# Greasy Strands, Charged Rims: A Nanobody on a Small Sporulation Protein

The target is a YlmC/YmxH family sporulation protein from *Alkalibaculum*; the sequence may be one domain of it. The site poses a mixed chemical problem. A few nonpolar side chains on its strands and loops invite greasy contact, but acidic and basic residues stand among them. A binder must cover the nonpolar part while giving each nearby charge a suitable partner. All structures and binding outcomes here are computed, not measured.

Target sequence: MRFGELRDREIINIETGEKLGTFGNCELDIDISTGQIISIIVIEGAGSFFSFLGKQEESKTVIPWENIKKIGKDTIMVCI

The binder is a nanobody, a single antibody domain, numbered sequentially along the chain shown.

Starting nanobody: EVQLVESGGGLVQAGGSLRLSCVASGIISDNNPLAWYRQPPGNERDWVATIYREDDVDADSVKGRFTVSRDNAKNTLYLQMNSLEPEDTATYYCWDKNRDIWGQGTLVTVSS

On the target, I12, I14 and M77 supply nonpolar surface, E10, E15 and D74 are acidic, and K19, K69, K70 and K73 are basic. The nanobody meets them mostly through CDR2, helped by CDR1, CDR3 and some framework residues. The starting design is the first reference, and each round is compared with the reference of the moment.

## The middle of CDR2: positions 52 and 55

Round 1 makes the substitution Y52W in CDR2. It is predicted to impair binding, so the reference stays. In the reference, Y52 hydrogen-bonds to target E10 and lies against E10, I12, K19 and T75. The model finds no dependable placement for W52. Tryptophan is aromatic but lacks tyrosine's hydroxyl, which may be part of the cost.

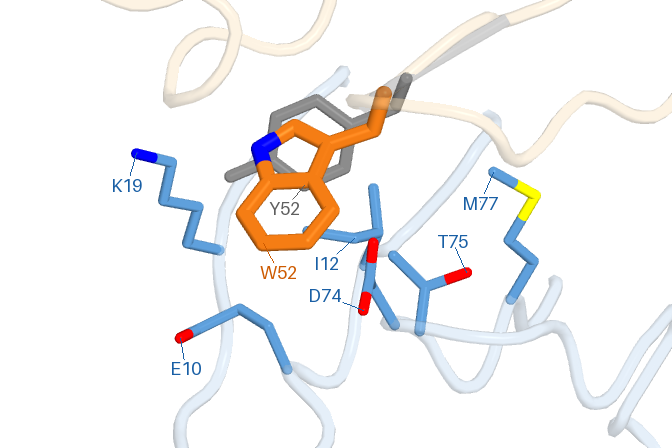
Close-up of Y52W, with the old side chain gray, the new one orange, and target residues E10, I12, K19, D74, T75 and M77 blue. These views use one predicted model apiece and draw its polar contacts as dashes; the text follows the consensus of the predictions, so the two can differ.

Round 2 pairs N31T in CDR1 with Y52E. The pair is disfavored by the calculation and is not kept. N31 had given a backbone hydrogen bond to target K19, and Y52 its contacts around E10. Neither new residue is placed reliably. E52 would bring a negative charge towards the acidic E10, a likely source of repulsion, though the share owed to N31T is unknown.

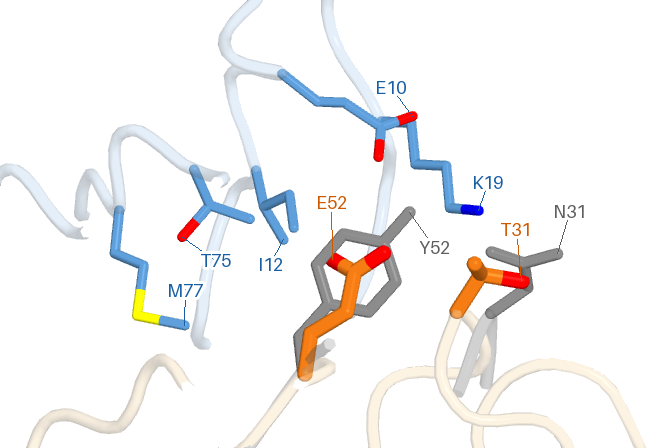
Close-up of Y52E and N31T near target residues E10, I12, K19, T75 and M77.

Round 3 turns to the neighboring CDR2 contact with D55W. The substitution is expected to hurt, and the reference is unchanged. The side chain of D55 hydrogen-bonds to T75 and to the backbone of K73, D74 and T75, and it also touches G72 and M77. It does this despite sitting near D74, a like charge. W55 has no trustworthy position in the model. It is bulky and lacks the carboxylate, which probably matters here.

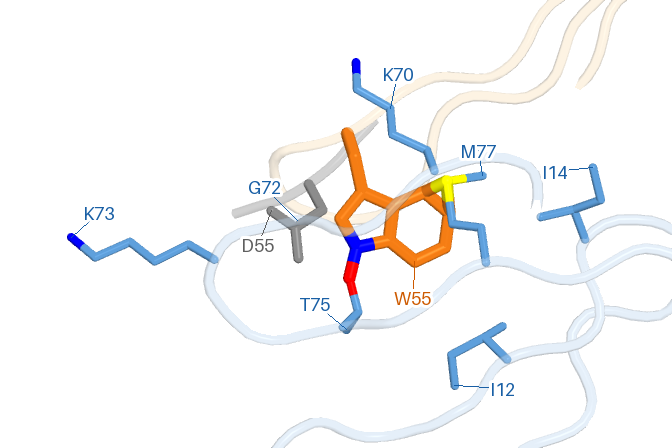
Close-up of D55W near target residues I12, I14, K70, G72, K73, T75 and M77.

Round 4 combines N31I with Y52L. The modelled interaction gets weaker, and both changes are dropped. The contacts at stake are again the N31 backbone bond to K19 and the Y52 contacts with E10, I12, K19 and T75. The new side chains cannot be located with confidence. Leucine could still offer nonpolar surface to I12, but it cannot hydrogen-bond to E10, a plausible reason for the loss.

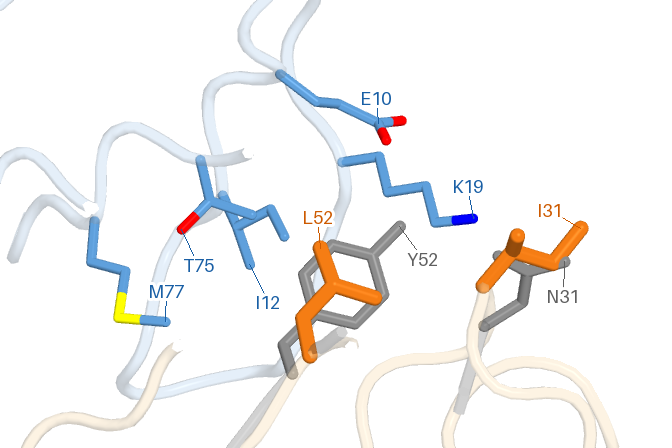
Close-up of Y52L and N31I near target residues E10, I12, K19, T75 and M77.

Round 5 makes D55V alone. Binding is predicted to suffer, so D55 remains in the reference. Valine is far smaller than the tryptophan of round 3, yet its pose is just as uncertain. What the two share is the absence of an acid group, which suggests that the hydrogen bonds of D55 to the K73–T75 stretch are hard to replace with nonpolar surface.

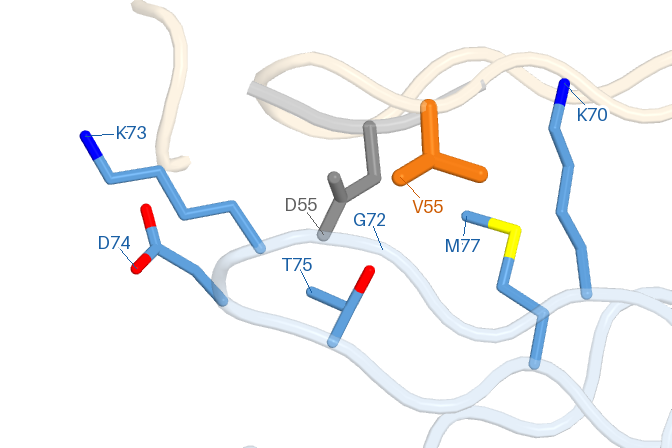
Close-up of D55V near target residues K70, G72, K73, D74, T75 and M77.

## Position 57 and the I14–M77 surface

Round 6 makes V57I, at the far end of CDR2. This substitution is predicted to improve binding, and I57 enters the reference. V57 rests on target I14, K70 and M77; I57 keeps I14 and M77 and touches K69 in place of K70. Isoleucine is slightly larger than valine and equally nonpolar, so it probably covers this greasy surface better. As the only change, it can take the credit.

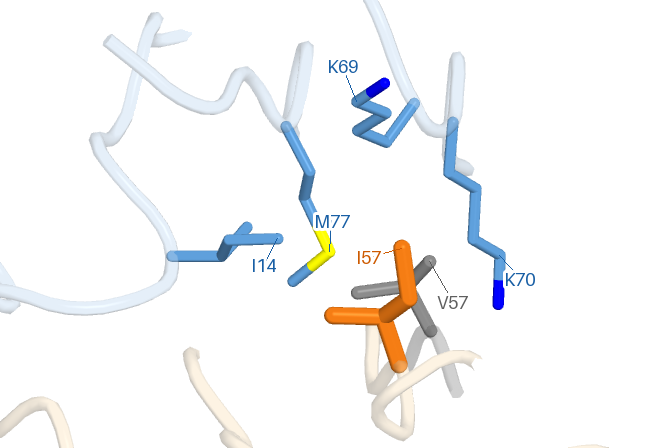
Close-up of V57I near target residues I14, K69, K70 and M77.

## The flanks of CDR2 and the K19 contact

Round 7 joins T50W and E54H, both in CDR2. Together they are expected to help, and both are carried forward. The side chain at 50 keeps its hydrogen bond to the backbone of I14, and W50 adds contact with I14, T16 and G17. E54 had paired with K73 while sitting near the like-charged D74. H54 gives up the salt bridge but hydrogen-bonds to D74, and the backbone bond to D74 persists. Easing the repulsion at D74 may contribute.

There are costs too: framework residues Y37 and W47 lose hydrogen bonds to the backbone of E15 and I14, W47 no longer touches E15, and D46 comes near E15, a like charge. The round cannot say which substitution deserves the credit.

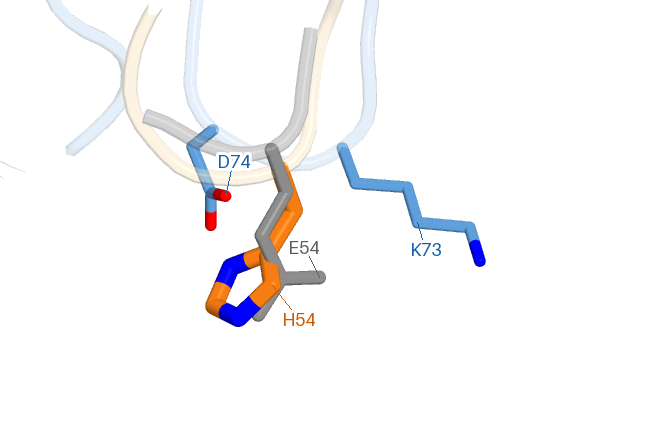
Close-up of E54H near target residues K73 and D74.

Round 8 introduces R53L in CDR2 and N98D in CDR3. The pair is favored by the calculation and becomes part of the reference. R53 had a salt bridge to target E10 and contact with D74; L53 retains only the latter. Across the interface, N98 had hardly any contact with K19, whereas D98 forms a salt bridge with it. This new pairing of opposite charges may outweigh the one lost at E10, but the two effects are not separated.

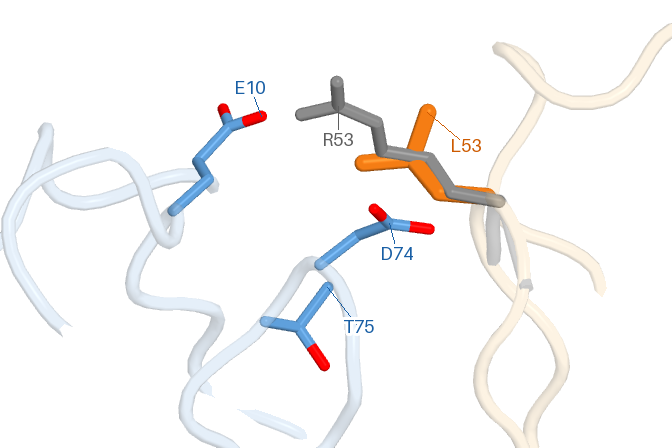
Close-up of R53L near target residues E10, D74 and T75.

## CDR2 and CDR3 changed together

Round 9 pairs I28N in CDR1 with H54Q. The modelled interaction weakens, and the reference keeps I28 and H54. Position 28 has no lasting contact with the target in either form. Q54 preserves both hydrogen bonds to D74 and gains contact with K73, while the D46–E15 clash of like charges disappears. These contacts do not explain the poorer result, nor do they show which substitution causes it.

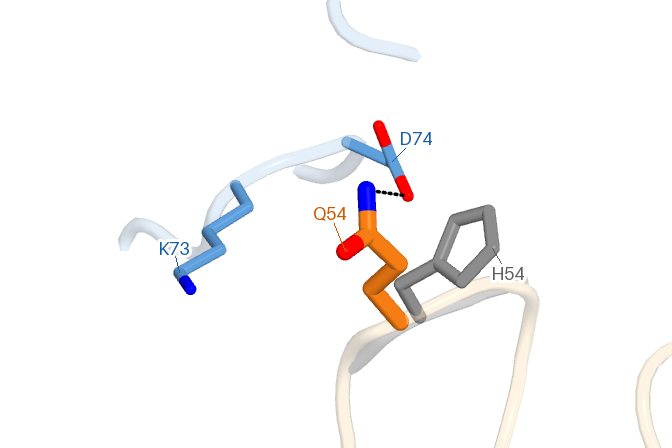
Close-up of H54Q near target residues K73 and D74.

Round 10 combines H54Q, D56S and K97M. The set is predicted to impair binding and is set aside. Q54 again holds D74 and touches K73, S56 keeps the backbone bond to K70, and M97 in CDR3 covers T16 and G17 as K97 did. The larger shift is at W50, which loses its hydrogen bond to the I14 backbone and its contact with T16, and moves onto I12 and M77. D55 also touches D74, and D46 no longer crowds E15. The lost W50 bond is a possible cause.

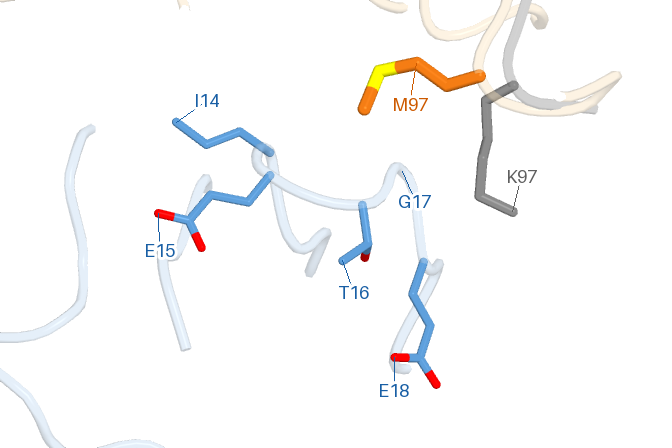
Close-up of K97M near target residues I14, E15, T16, G17 and E18.

Round 11 brings D56S, K97M and D100K. This combination is also expected to hurt, and none of it is retained. M97 now reaches E15 as well as T16 and G17, and S56 still makes its backbone bond to K70. Position 100 has no steady contact before or after. The shifts at W50, D55 and D46 match those of round 10. Serine also removes a negative charge close to the basic K70, which may weaken attraction there, but the three changes remain entangled.

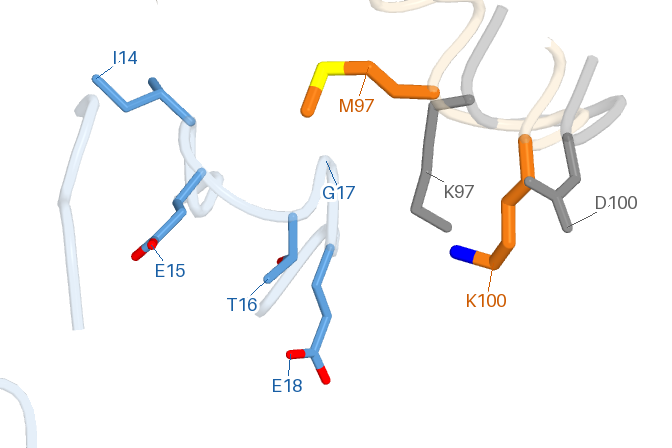
Close-up of K97M and D100K near target residues I14, E15, T16, G17 and E18.

Round 12 makes W50T, H54Q and K97M. Here the prediction is for better binding, and all three enter the reference. T50, the starting residue, keeps the hydrogen bond to the I14 backbone but gives up contact with T16 and G17. Q54 reproduces the contacts of H54 with D74. M97 covers E15, T16 and G17. Y37 and W47 regain their hydrogen bonds to the backbone of E15 and I14, W47 touches E15 again, and D46 no longer sits near that acid. The smaller threonine may allow these framework contacts, though the gain belongs to the set.

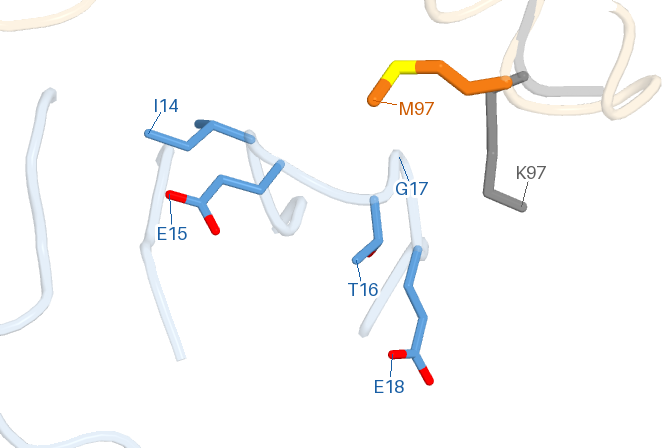
Close-up of K97M near target residues I14, E15, T16, G17 and E18.

## CDR2 revisited: positions 50 to 56

Round 13 joins T50I and D55L. The calculation disfavors the pair strongly, and the reference stands. T50 had bonded to the backbone of I14, and D55 to the K73–T75 stretch. Neither replacement is placed convincingly. Both are nonpolar side chains that cannot make those hydrogen bonds, a likely handicap. D55 also fared poorly when changed alone, but T50I has no separate test.

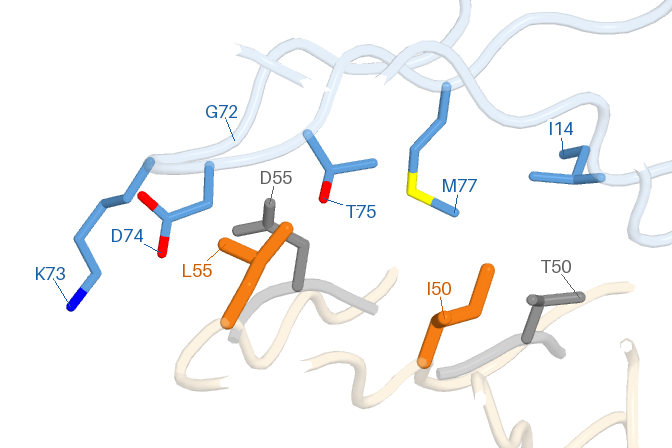
Close-up of D55L and T50I near target residues I14, G72, K73, D74, T75 and M77.

Round 14 combines T50Y, Y52H and D56E. Predicted binding falls sharply, so all three are discarded. Y50 spreads over I12, I14 and M77 but loses the bond to the I14 backbone. H52 touches only I12, without the hydrogen bond to E10. E56 gains a salt bridge with K70 while keeping the backbone bond. D55 touches D74, but N31 loses its backbone bond to K19, and P33 its contact with I12 and K19. The lost polar contacts may outweigh the new charge pair; no single substitution can be blamed.

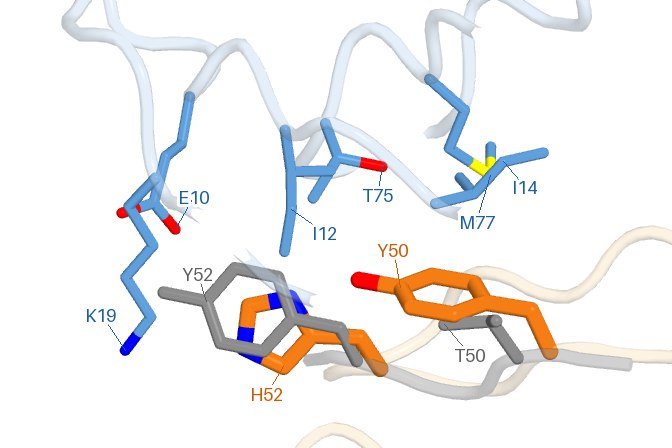
Close-up of Y52H and T50Y near target residues E10, I12, I14, K19, T75 and M77.

Round 15 pairs Y52F with D56R. The modelled interaction is weaker, and Y52 and D56 stay. F52 covers the same E10, I12, K19 and T75 surface as tyrosine, but the hydrogen bond to E10 is gone. R56 retains the backbone bond to K70. Phenylalanine differs from tyrosine only by the missing hydroxyl, so that bond probably matters, although R56 also puts a positive charge near K70.

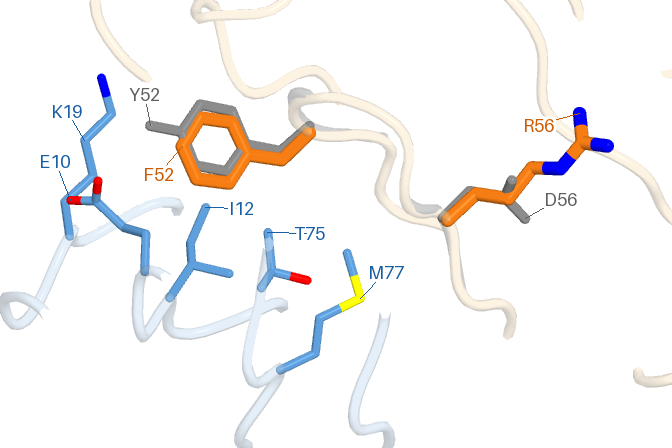
Close-up of Y52F and D56R near target residues E10, I12, K19, T75 and M77.

Round 16 makes L53M. Predicted binding is essentially unchanged, and L53 is kept. Both side chains rest on D74 and T75. They are nonpolar and similar in size, which fits the near tie.

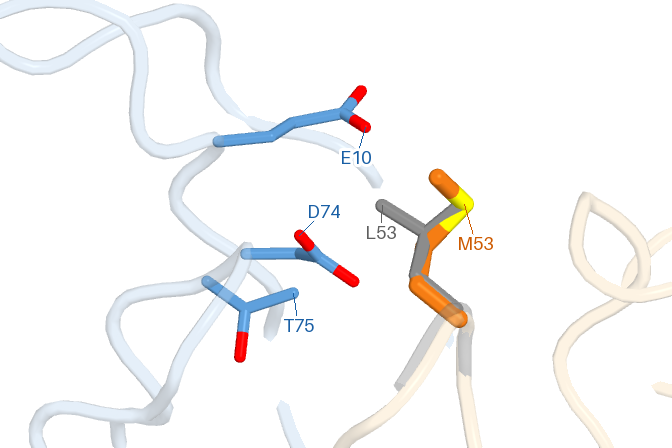
Close-up of L53M near target residues E10, D74 and T75.

## Position 97 and the E15–G17 loop

Round 17 combines D56N with M97N. The pair is predicted to impair binding severely, and the reference is unchanged. N56 keeps the backbone bond to K70. N97 touches only G17, where M97 had also covered E15 and T16. P33 gains contact with G17, while T50 no longer packs against I14. Asparagine is shorter and more polar than methionine, so poorer coverage of the loop is a likely factor, with the part played by D56N unresolved.

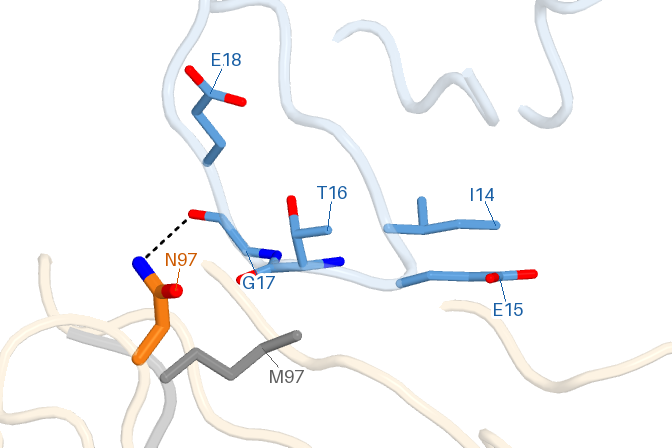
Close-up of M97N near target residues I14, E15, T16, G17 and E18.

The best design is therefore the reference set in round 12. It differs from the start by R53L, E54Q, V57I, K97M and N98D, and its predicted binding is far better.

Final nanobody: EVQLVESGGGLVQAGGSLRLSCVASGIISDNNPLAWYRQPPGNERDWVATIYLQDDIDADSVKGRFTVSRDNAKNTLYLQMNSLEPEDTATYYCWDMDRDIWGQGTLVTVSS

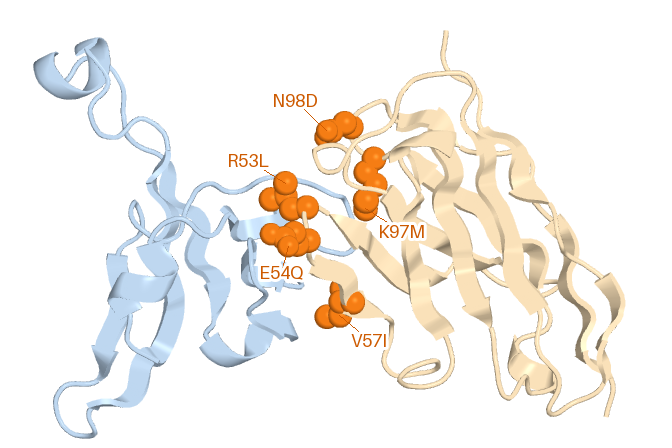
The whole final complex, with the target pale blue, the binder pale orange, and side chains that differ from the start shown as orange spheres.

## What this target wants from a binder

The predictions favor a CDR2 that mixes polar anchors with modest nonpolar cover. Position 52 wants tyrosine, which combines an aromatic face over I12 with a hydrogen bond to E10; every replacement tried there came with a worse result, though only tryptophan was tested alone. Position 55 wants aspartate for the K73–T75 stretch. Tryptophan and valine each failed there alone, so nonpolar side chains are best avoided.

Position 57 favors isoleucine over valine against I14 and M77, the clearest single gain. Position 53 accepts leucine or methionine about equally, but the benefit of losing arginine is not separated from that of N98D. An acid at 98 suits K19, with the same doubt.

At 50, threonine can bond to the I14 backbone and leaves room for Y37 and W47 to do their part. Tryptophan also appeared in an improving pair, so the preference is moderate. At 54, a neutral polar residue that can bond to D74 looks suitable, yet glutamine appeared in both better and worse sets. At 97, methionine covers the E15–G17 loop, again with mixed company, while short, polar asparagine looks risky.

Aspartate at 56 is the safest choice: serine, glutamate, arginine and asparagine all appeared in worse sets, but never alone, and the backbone bond to K70 survived each change. N31 was altered only alongside Y52, so its own side-chain preference remains open.